Target, adenosylhomocysteinase from Nocardiopsis: MSIPNTHIRAVLDGYLERFPKEVDTAAPLMRSLAEGHETGSPQGFGVGHVTAGAVVLDPCWRVLMVREDTRGTWVLPGGPITETDEALHEAARARLAEATGLAADQVEEASDVLPLDLDLNPVPGSHDLVGPGHRHFTFRYLYRATAATVPAGSGAFGDLAWRPHTDVPSARLAAKISQALATDRETVGV

Starting minibinder, 66 residues: HLEEIKKYHFESVEGFIKMFSKFLEKVKKSGGEMSKEDEDELEDLIEIFENKIKLYEFIKEMEKRQ

Predicted complex (target, then binder):
Amino acid sequence: MSIPNTHIRAVLDGYLERFPKEVDTAAPLMRSLAEGHETGSPQGFGVGHVTAGAVVLDPCWRVLMVREDTRGTWVLPGGPITETDEALHEAARARLAEATGLAADQVEEASDVLPLDLDLNPVPGSHDLVGPGHRHFTFRYLYRATAATVPAGSGAFGDLAWRPHTDVPSARLAAKISQALATDRETVGV
Amino acid sequence: HLEEIKKYHFESVEGFIKMFSKFLEKVKKSGGEMSKEDEDELEDLIEIFENKIKLYEFIKEMEKRQ
Repeated sequence: MSIPNTHIRAVLDGYLERFPKEVDTAAPLMRSLAEGHETGSPQGFGVGHVTAGAVVLDPCWRVLMVREDTRGTWVLPGGPITETDEALHEAARARLAEATGLAADQVEEASDVLPLDLDLNPVPGSHDLVGPGHRHFTFRYLYRATAATVPAGSGAFGDLAWRPHTDVPSARLAAKISQALATDRETVGV
Repeated sequence: HLEEIKKYHFESVEGFIKMFSKFLEKVKKSGGEMSKEDEDELEDLIEIFENKIKLYEFIKEMEKRQ
């Protein structure tokens, strides 16, 4: 058993207080939770399930991305919920460490432990005829790297790069990052 | 570092142009009609663009002080 629906619902409620305009976008997840589907389990293909990811900003306002092995497509670090995860922010940090090798003292997490973004993606291999319940619901947490470098050339993580934030998968997320960068720029400029 | 900030700002402008161009092609393919989702995306793109302008002006001001 992975992260329980009661936890996912609490995180979603906090997220929508921050981003109330995203209520309609979140509706498929809200419906799945209301129907009692086990959304924290990767075995829930019939309705979709929750995954965890990370947006890592460095001091130079770049975003850490991972290259998929086939087409050179850059994606945000993330992955499925596991049986040892107890909370979404813990799952996100664990998947980040697994994908990138970043240690706990190399990143700082937002103090409120609320996600920056919720993304709804079709499950790889799903068919056009499958309804909206066949999705990954990815909660992405914001981290700030304490150093400008990741050991990206050390072999094990040679598929990592710091990239401009406009390479993220959606304009909504890019806009959120742009706002965070504008705030950081004001402090750097002083 | 200012030079590193300038480099990644310029790369993000290139990425924005690509992102906006893809959006425009989508709208042209549908005959210029925009769904609610398209309107929301446009608002996000406008916000990104406005921040790019502000960052560009910030960089120009920092260069003048060097």

The site on the target combines a helical surface rich in alanine (Ala171, Ala174, Ala175, continuing to Ser178 and Arg185) with Pro164, Thr166 and a patch formed by Cys60 and Trp61. Binder helix 1 runs from that patch past Thr166 to Ala171, and helix 2 lies along the helical surface. All structures here are predicted, and all outcomes are a computational model's assessment of them, not measurements. Each mutant is made from, and compared with, the best design so far, called the reference.

Lys22Asn with Lys52Ala outperforms the starting design in silico by a wide margin. Binder position 22 has no steady target contact in either form. Lys52, on helix 2, only grazes target His165 and Thr166; alanine gives this up, while neighbouring binder Asn51 gains a hydrogen bond to target Ser178. Removing a long, charged side chain may let the helix settle, though neither change is tested alone. Both are carried forward.

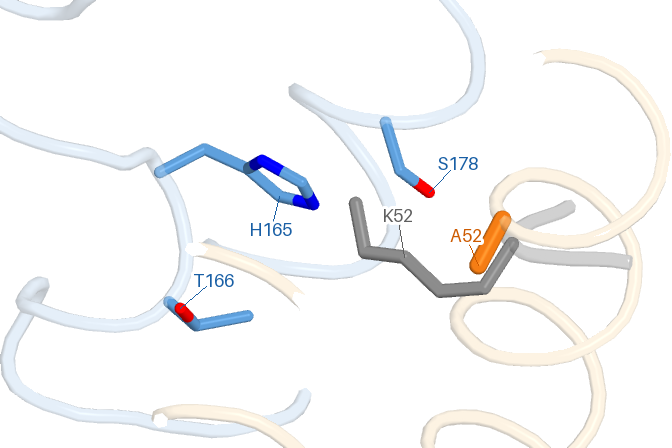
Lys52Ala near target His165, Thr166 and Ser178, with the old side chain gray, the new one orange and target residues blue. Here and below, any dashes link polar atoms that lie close in one sampled model; only those that persist from model to model count as bonds in the text.

Leu55Arg, on helix 2, leaves predicted affinity about level. Leucine rests against target Trp61 and Arg185, whereas arginine keeps only Trp61. Binder Ile5 picks up target Cys60, and binder Tyr8 loses its hydrogen bond to target His165. These shifts may cancel, and leucine stays.

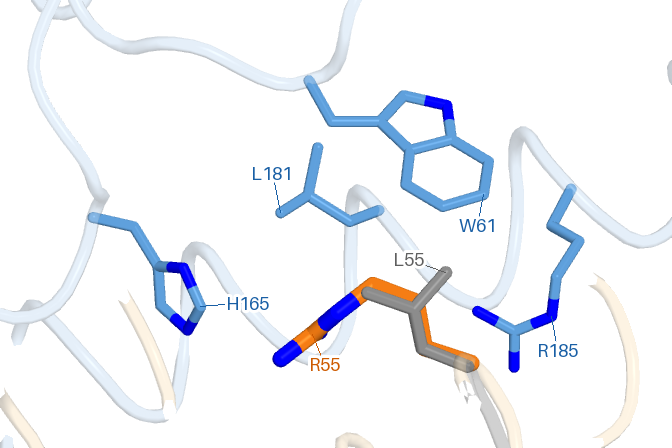
Leu55Arg with target Trp61, His165, Leu181 and Arg185.

With Gly15Ser and Asn51Leu, the modelled interface deteriorates sharply. Ser15 on helix 1 sits against target Thr166, which glycine hardly reaches, and hydrogen-bonds to target Asp167. Binder Leu51 touches target Ser178 and Leu181 but cannot form asparagine's hydrogen bond to Ser178. That loss is a plausible cause, although crowding at position 15 could also contribute.

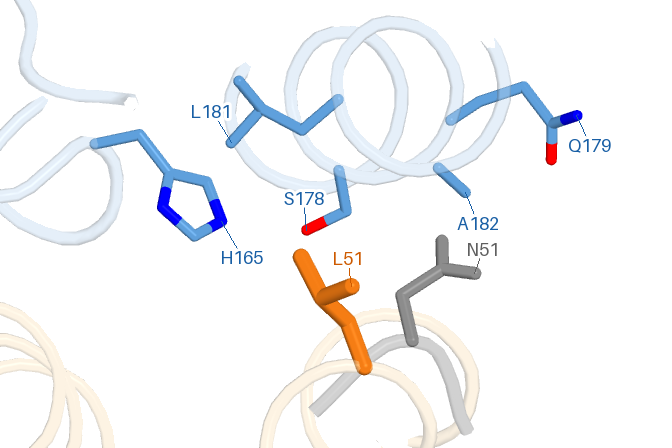
Asn51Leu among target Ser178, Gln179, Leu181 and Ala182.

Glu47Thr with Phe58Tyr, both on helix 2, comes out ahead in the prediction. Threonine keeps glutamate's contact with target Ala175, and the ring at 58 moves from target Trp61 to Val190. Binder Asn51 adds a hydrogen bond to the backbone of target Ser178 and a contact with Ala182. A short, uncharged side chain may suit the alanine surface better, but the credit cannot be divided. This mutant becomes the reference.

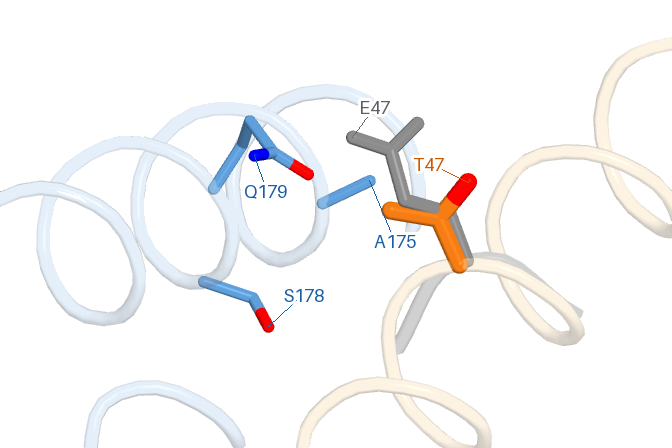
Glu47Thr beside target Ala175, Ser178 and Gln179.

Met19Ala with Tyr58Phe is far inferior by the score. Met19 reaches from helix 1 to target Thr166, Ala171 and Ala174, and alanine holds none of them. Binder Phe58 meets target Trp61 and Arg185 in place of Val190, and Asn51 loses its newly gained interactions. Lost methionine packing is the likelier cause, since the target's small side chains leave space for the binder to fill.

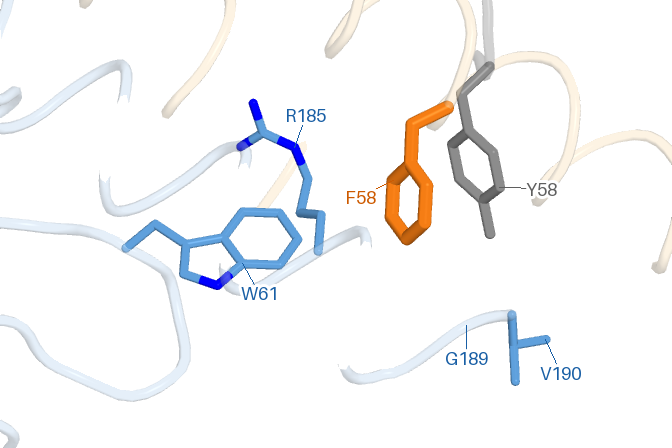
Tyr58Phe with target Trp61, Arg185 and Val190.

For Asp40Glu with Asp44Gln, on helix 2, predicted affinity falls. Asp40 forms a salt bridge with target Lys21 that glutamate, despite its equal charge, does not keep. Binder Gln44 retains the contacts with target Ala171, Arg172 and Ala175 and adds a hydrogen bond to the Arg172 backbone. Neither this nor a new salt bridge from binder Lys36 to target Asp24 appears to compensate.

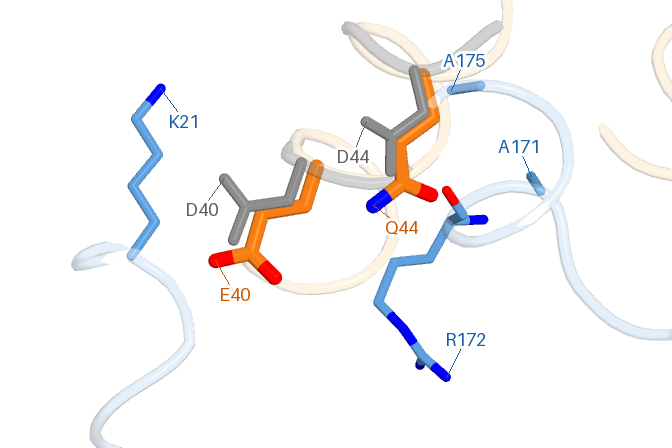
Asp44Gln and Asp40Glu with target Lys21, Ala171, Arg172 and Ala175.

Glu41Leu with Glu43Leu, on the same helix, underperforms heavily in silico. Position 41 only brushes target Ala171 either way, but Leu43 forfeits a salt bridge with target Lys21. Among other shifts, binder Met19 leaves target Ala174 and binder Leu45 leaves Ala171. Together with the previous mutant, this suggests that acidic partners for Lys21 matter.

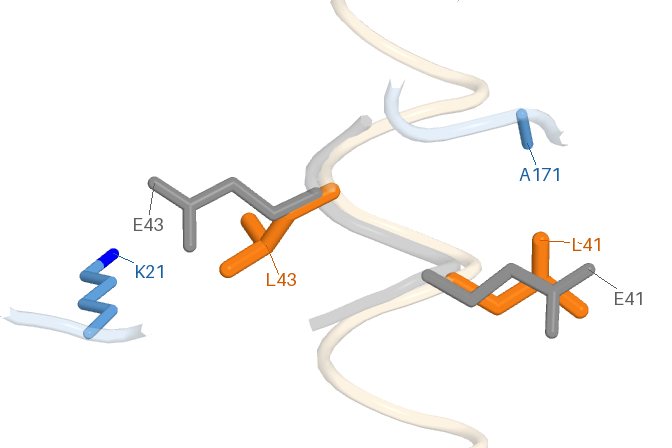
Glu43Leu and Glu41Leu with target Lys21 and Ala171.

Leu45Phe with Ile48Val roughly ties with the reference in the prediction and is not kept. Both helix 2 positions hold their target partners, Ala171 for 45 and Ala174 and Ala175 for 48, while binder Met19 trades target Ala174 for Ser170. The alanine surface seems to accept hydrophobic side chains of somewhat different sizes.

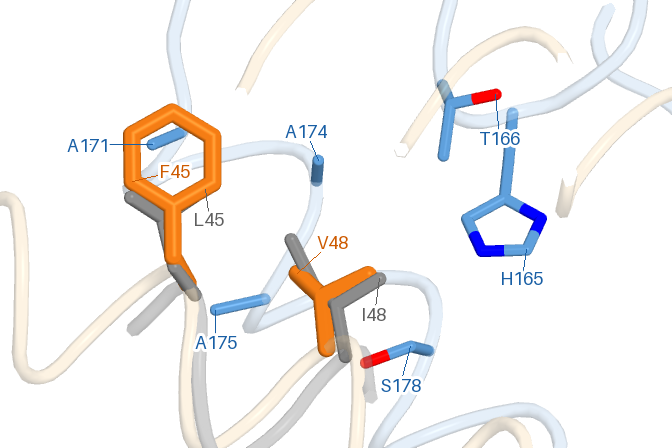
Ile48Val and Leu45Phe near target Ala171, Ala174 and Ala175.

Asp44Trp with Thr47Val comes out behind in the prediction. Tryptophan touches the same target residues as aspartate (Ala171, Arg172 and Ala175), and valine, like threonine, lies on Ala175. Binder Met19 loses target Ala174, and binder Asn51 loses target Ala182. The added hydrophobic bulk finds no new partner and may disturb nearby packing.

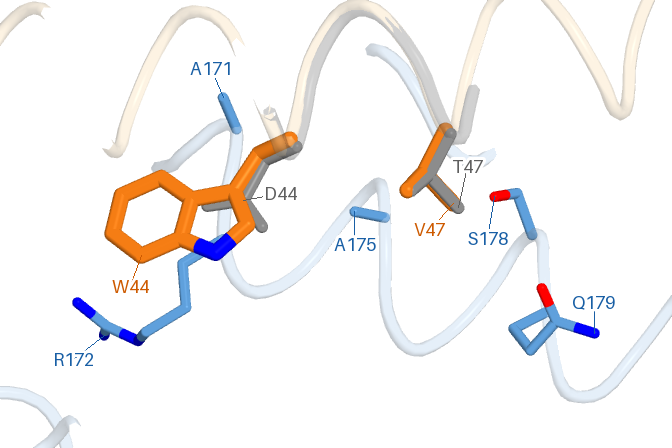
Asp44Trp and Thr47Val near target Ala171, Arg172 and Ala175.

The mutant carrying Phe16Glu and Leu55Asp is inferior by the score. Glu16 on helix 1 engages target Thr166 more than phenylalanine does, and binder Asp55 keeps target Trp61 while forming a salt bridge with Arg185. The start of helix 1 gains contact with target Cys60, but binder Asn51 loses Ala182 and its bond to the Ser178 backbone. Stripping water from the new carboxylates may cost more than the salt bridge returns.

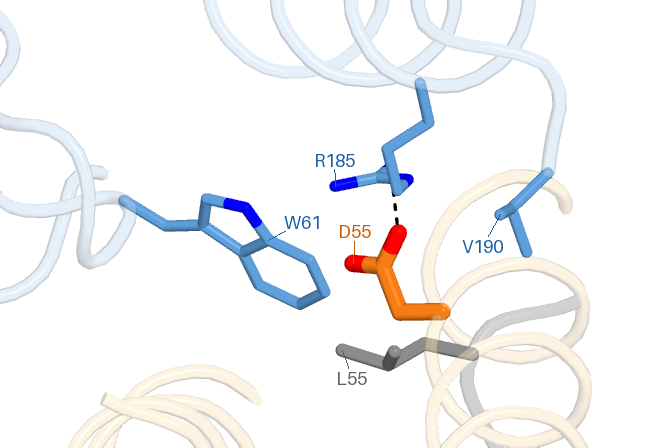
Leu55Asp with target Trp61, Arg185 and Val190.

With Tyr8Thr alone, predicted affinity rises. The tyrosine on helix 1 lies against target Trp61 and hydrogen-bonds to His165; threonine drops that bond and contacts both Trp61 and Arg62. Binder His1 and Glu4 now reach target Cys60, and Glu4 also meets Arg62. The smaller residue probably lets this end of the helix approach the target strand, outweighing the loss of binder Met19's contact with Ala174 and Asn51's bond to the Ser178 backbone. Thr8 joins the reference.

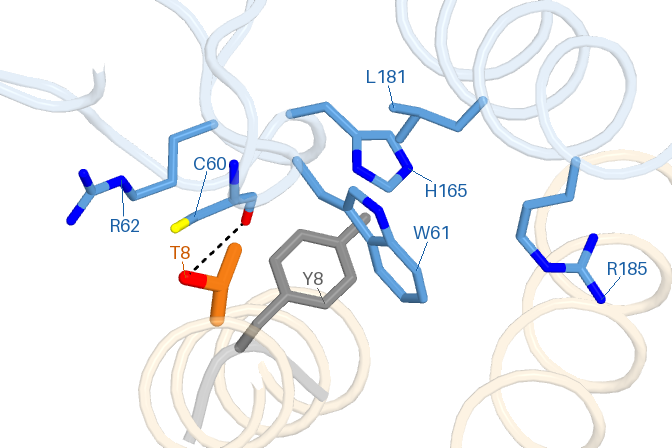
Tyr8Thr with target Cys60, Trp61, Arg62 and His165.

Glu43Gln with Lys54Trp, on helix 2, comes out far behind in the prediction. The mutant cannot be placed reliably on the target, so its contacts are unknown. In the reference, Glu43 pairs with target Lys21, and Lys54 only skims target Ala182 and Glu186. Losing the salt bridge would fit the Glu43Leu mutant, but the bulky tryptophan could also be responsible.

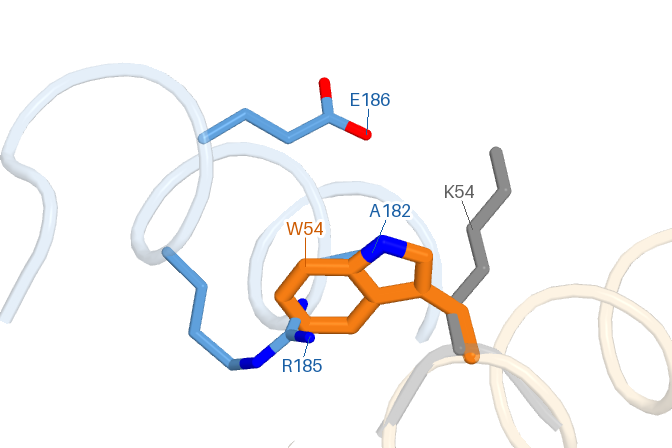
Lys54Trp, laid onto the reference pose, with target Ala182, Arg185 and Glu186.

Glu11Lys with Leu55Ile underperforms in silico. Position 11 on helix 1 stays against target Pro164 despite the charge reversal. Binder Leu55 spans target Trp61 and Leu181 in this reference, while isoleucine reaches only Trp61, and binder Thr8 and His9 both lose that tryptophan. Branching close to the backbone may fit poorly here, though the new charge cannot be excluded as a cause.

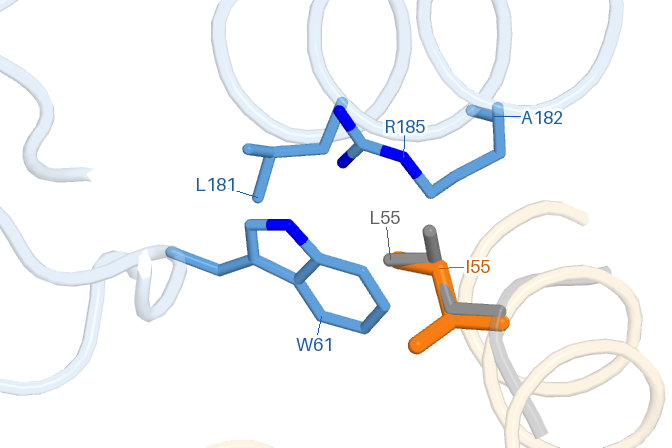
Leu55Ile among target Trp61, Leu181, Ala182 and Arg185.

Asp44Tyr with Tyr58Phe is on a par with the reference by the score and is not adopted. Binder position 44 still covers target Ala171, Arg172 and Ala175, and either ring at 58 lies on target Trp61 and Arg185. Unless the changes offset each other, the hydroxyl at 58 and the charge at 44 contribute little, which also points to Met19Ala as the costly change in its pair.

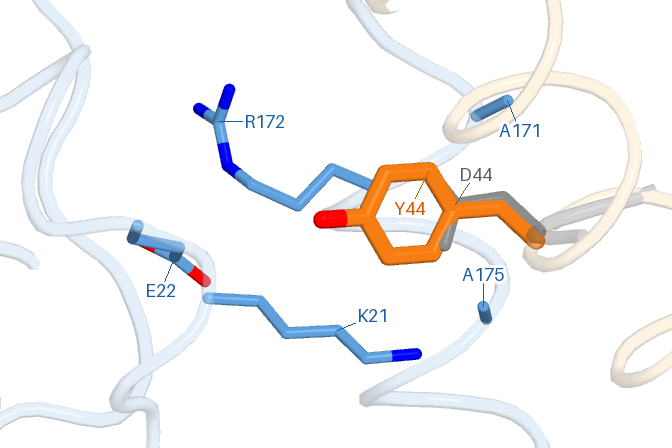
Asp44Tyr with target Lys21, Ala171, Arg172 and Ala175.

With Glu11Phe and Asn51His, predicted affinity falls steeply, and the model finds no dependable arrangement for the complex. In the reference, binder Glu11 touches target Pro164, while binder Asn51 hydrogen-bonds to target Ser178 and Gln179. A histidine ring may be unable to reproduce the amide's geometry. This agrees with the Asn51Leu mutant, although neither isolates position 51.

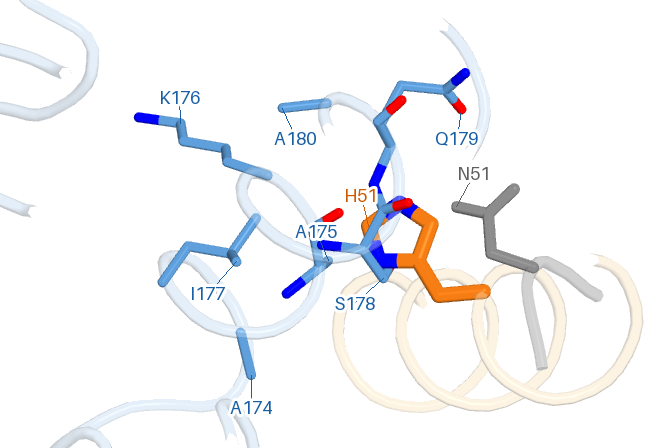
Asn51His, laid onto the reference pose, near target Ala175, Ser178 and Gln179.

Glu4Ala, near the start of helix 1, makes no appreciable difference in silico. Alanine keeps target Cys60 but loses glutamate's packing and salt bridge with Arg62, and binder His1 slips off Cys60. This salt bridge seems to be worth little, perhaps because water competes for it at the edge of the interface. Glu4 stays.

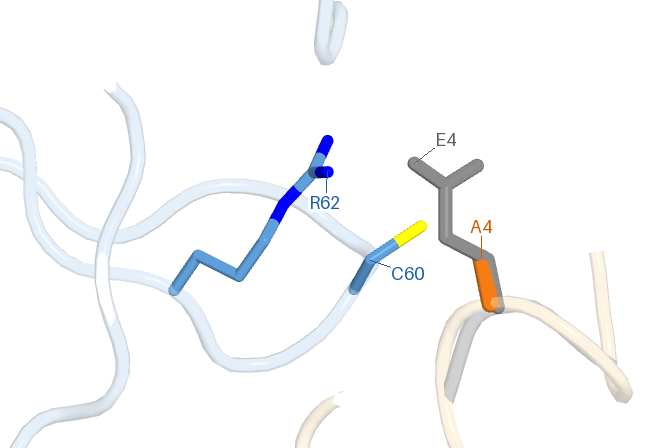
Glu4Ala beside target Cys60 and Arg62.

The best design overall carries Tyr8Thr, Lys22Asn, Glu47Thr, Lys52Ala and Phe58Tyr. It far outperforms the start in silico, and its interface is predicted with confidence.

Its sequence: HLEEIKKTHFESVEGFIKMFSNFLEKVKKSGGEMSKEDEDELEDLITIFENAIKLYEYIKEMEKRQ

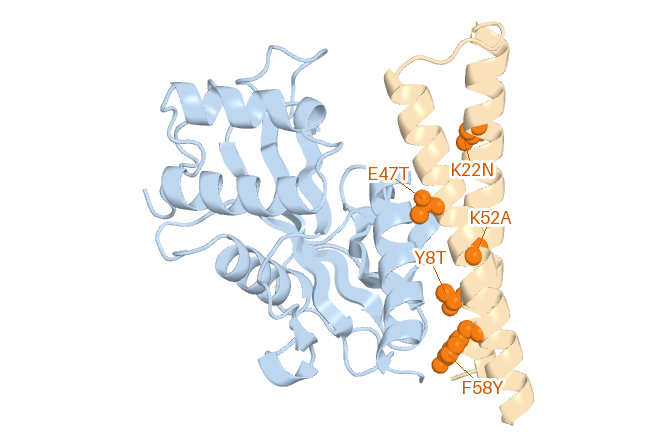
The whole final complex, with the target pale blue, the binder pale orange and side chains that differ from the start as orange spheres.

The predictions favor a binder that covers target Ala171, Ala174 and Ala175 with hydrophobic side chains: a long one such as Met19, and others at 45 and 48, where size has some latitude. They also favor Asn51 as a hydrogen-bonding partner for target Ser178 and Gln179, and Asp40 and Glu43 as acids facing target Lys21. Around target Trp61, the preferred binder residues are a compact Thr8, Leu55 and an aromatic ring at 58. Small, uncharged residues at 47 and 52 accompany predicted gains, while position 4 tolerates alanine.

The changes to avoid, mostly inferred from paired mutants, are shortening Met19, replacing Asn51, neutralizing Glu43 and placing acids at 16 and 55 together. Extra bulk at 44 brings no predicted benefit, and a new hydrogen bond or salt bridge does not by itself improve the modelled interface when existing packing or polar contacts are given up for it.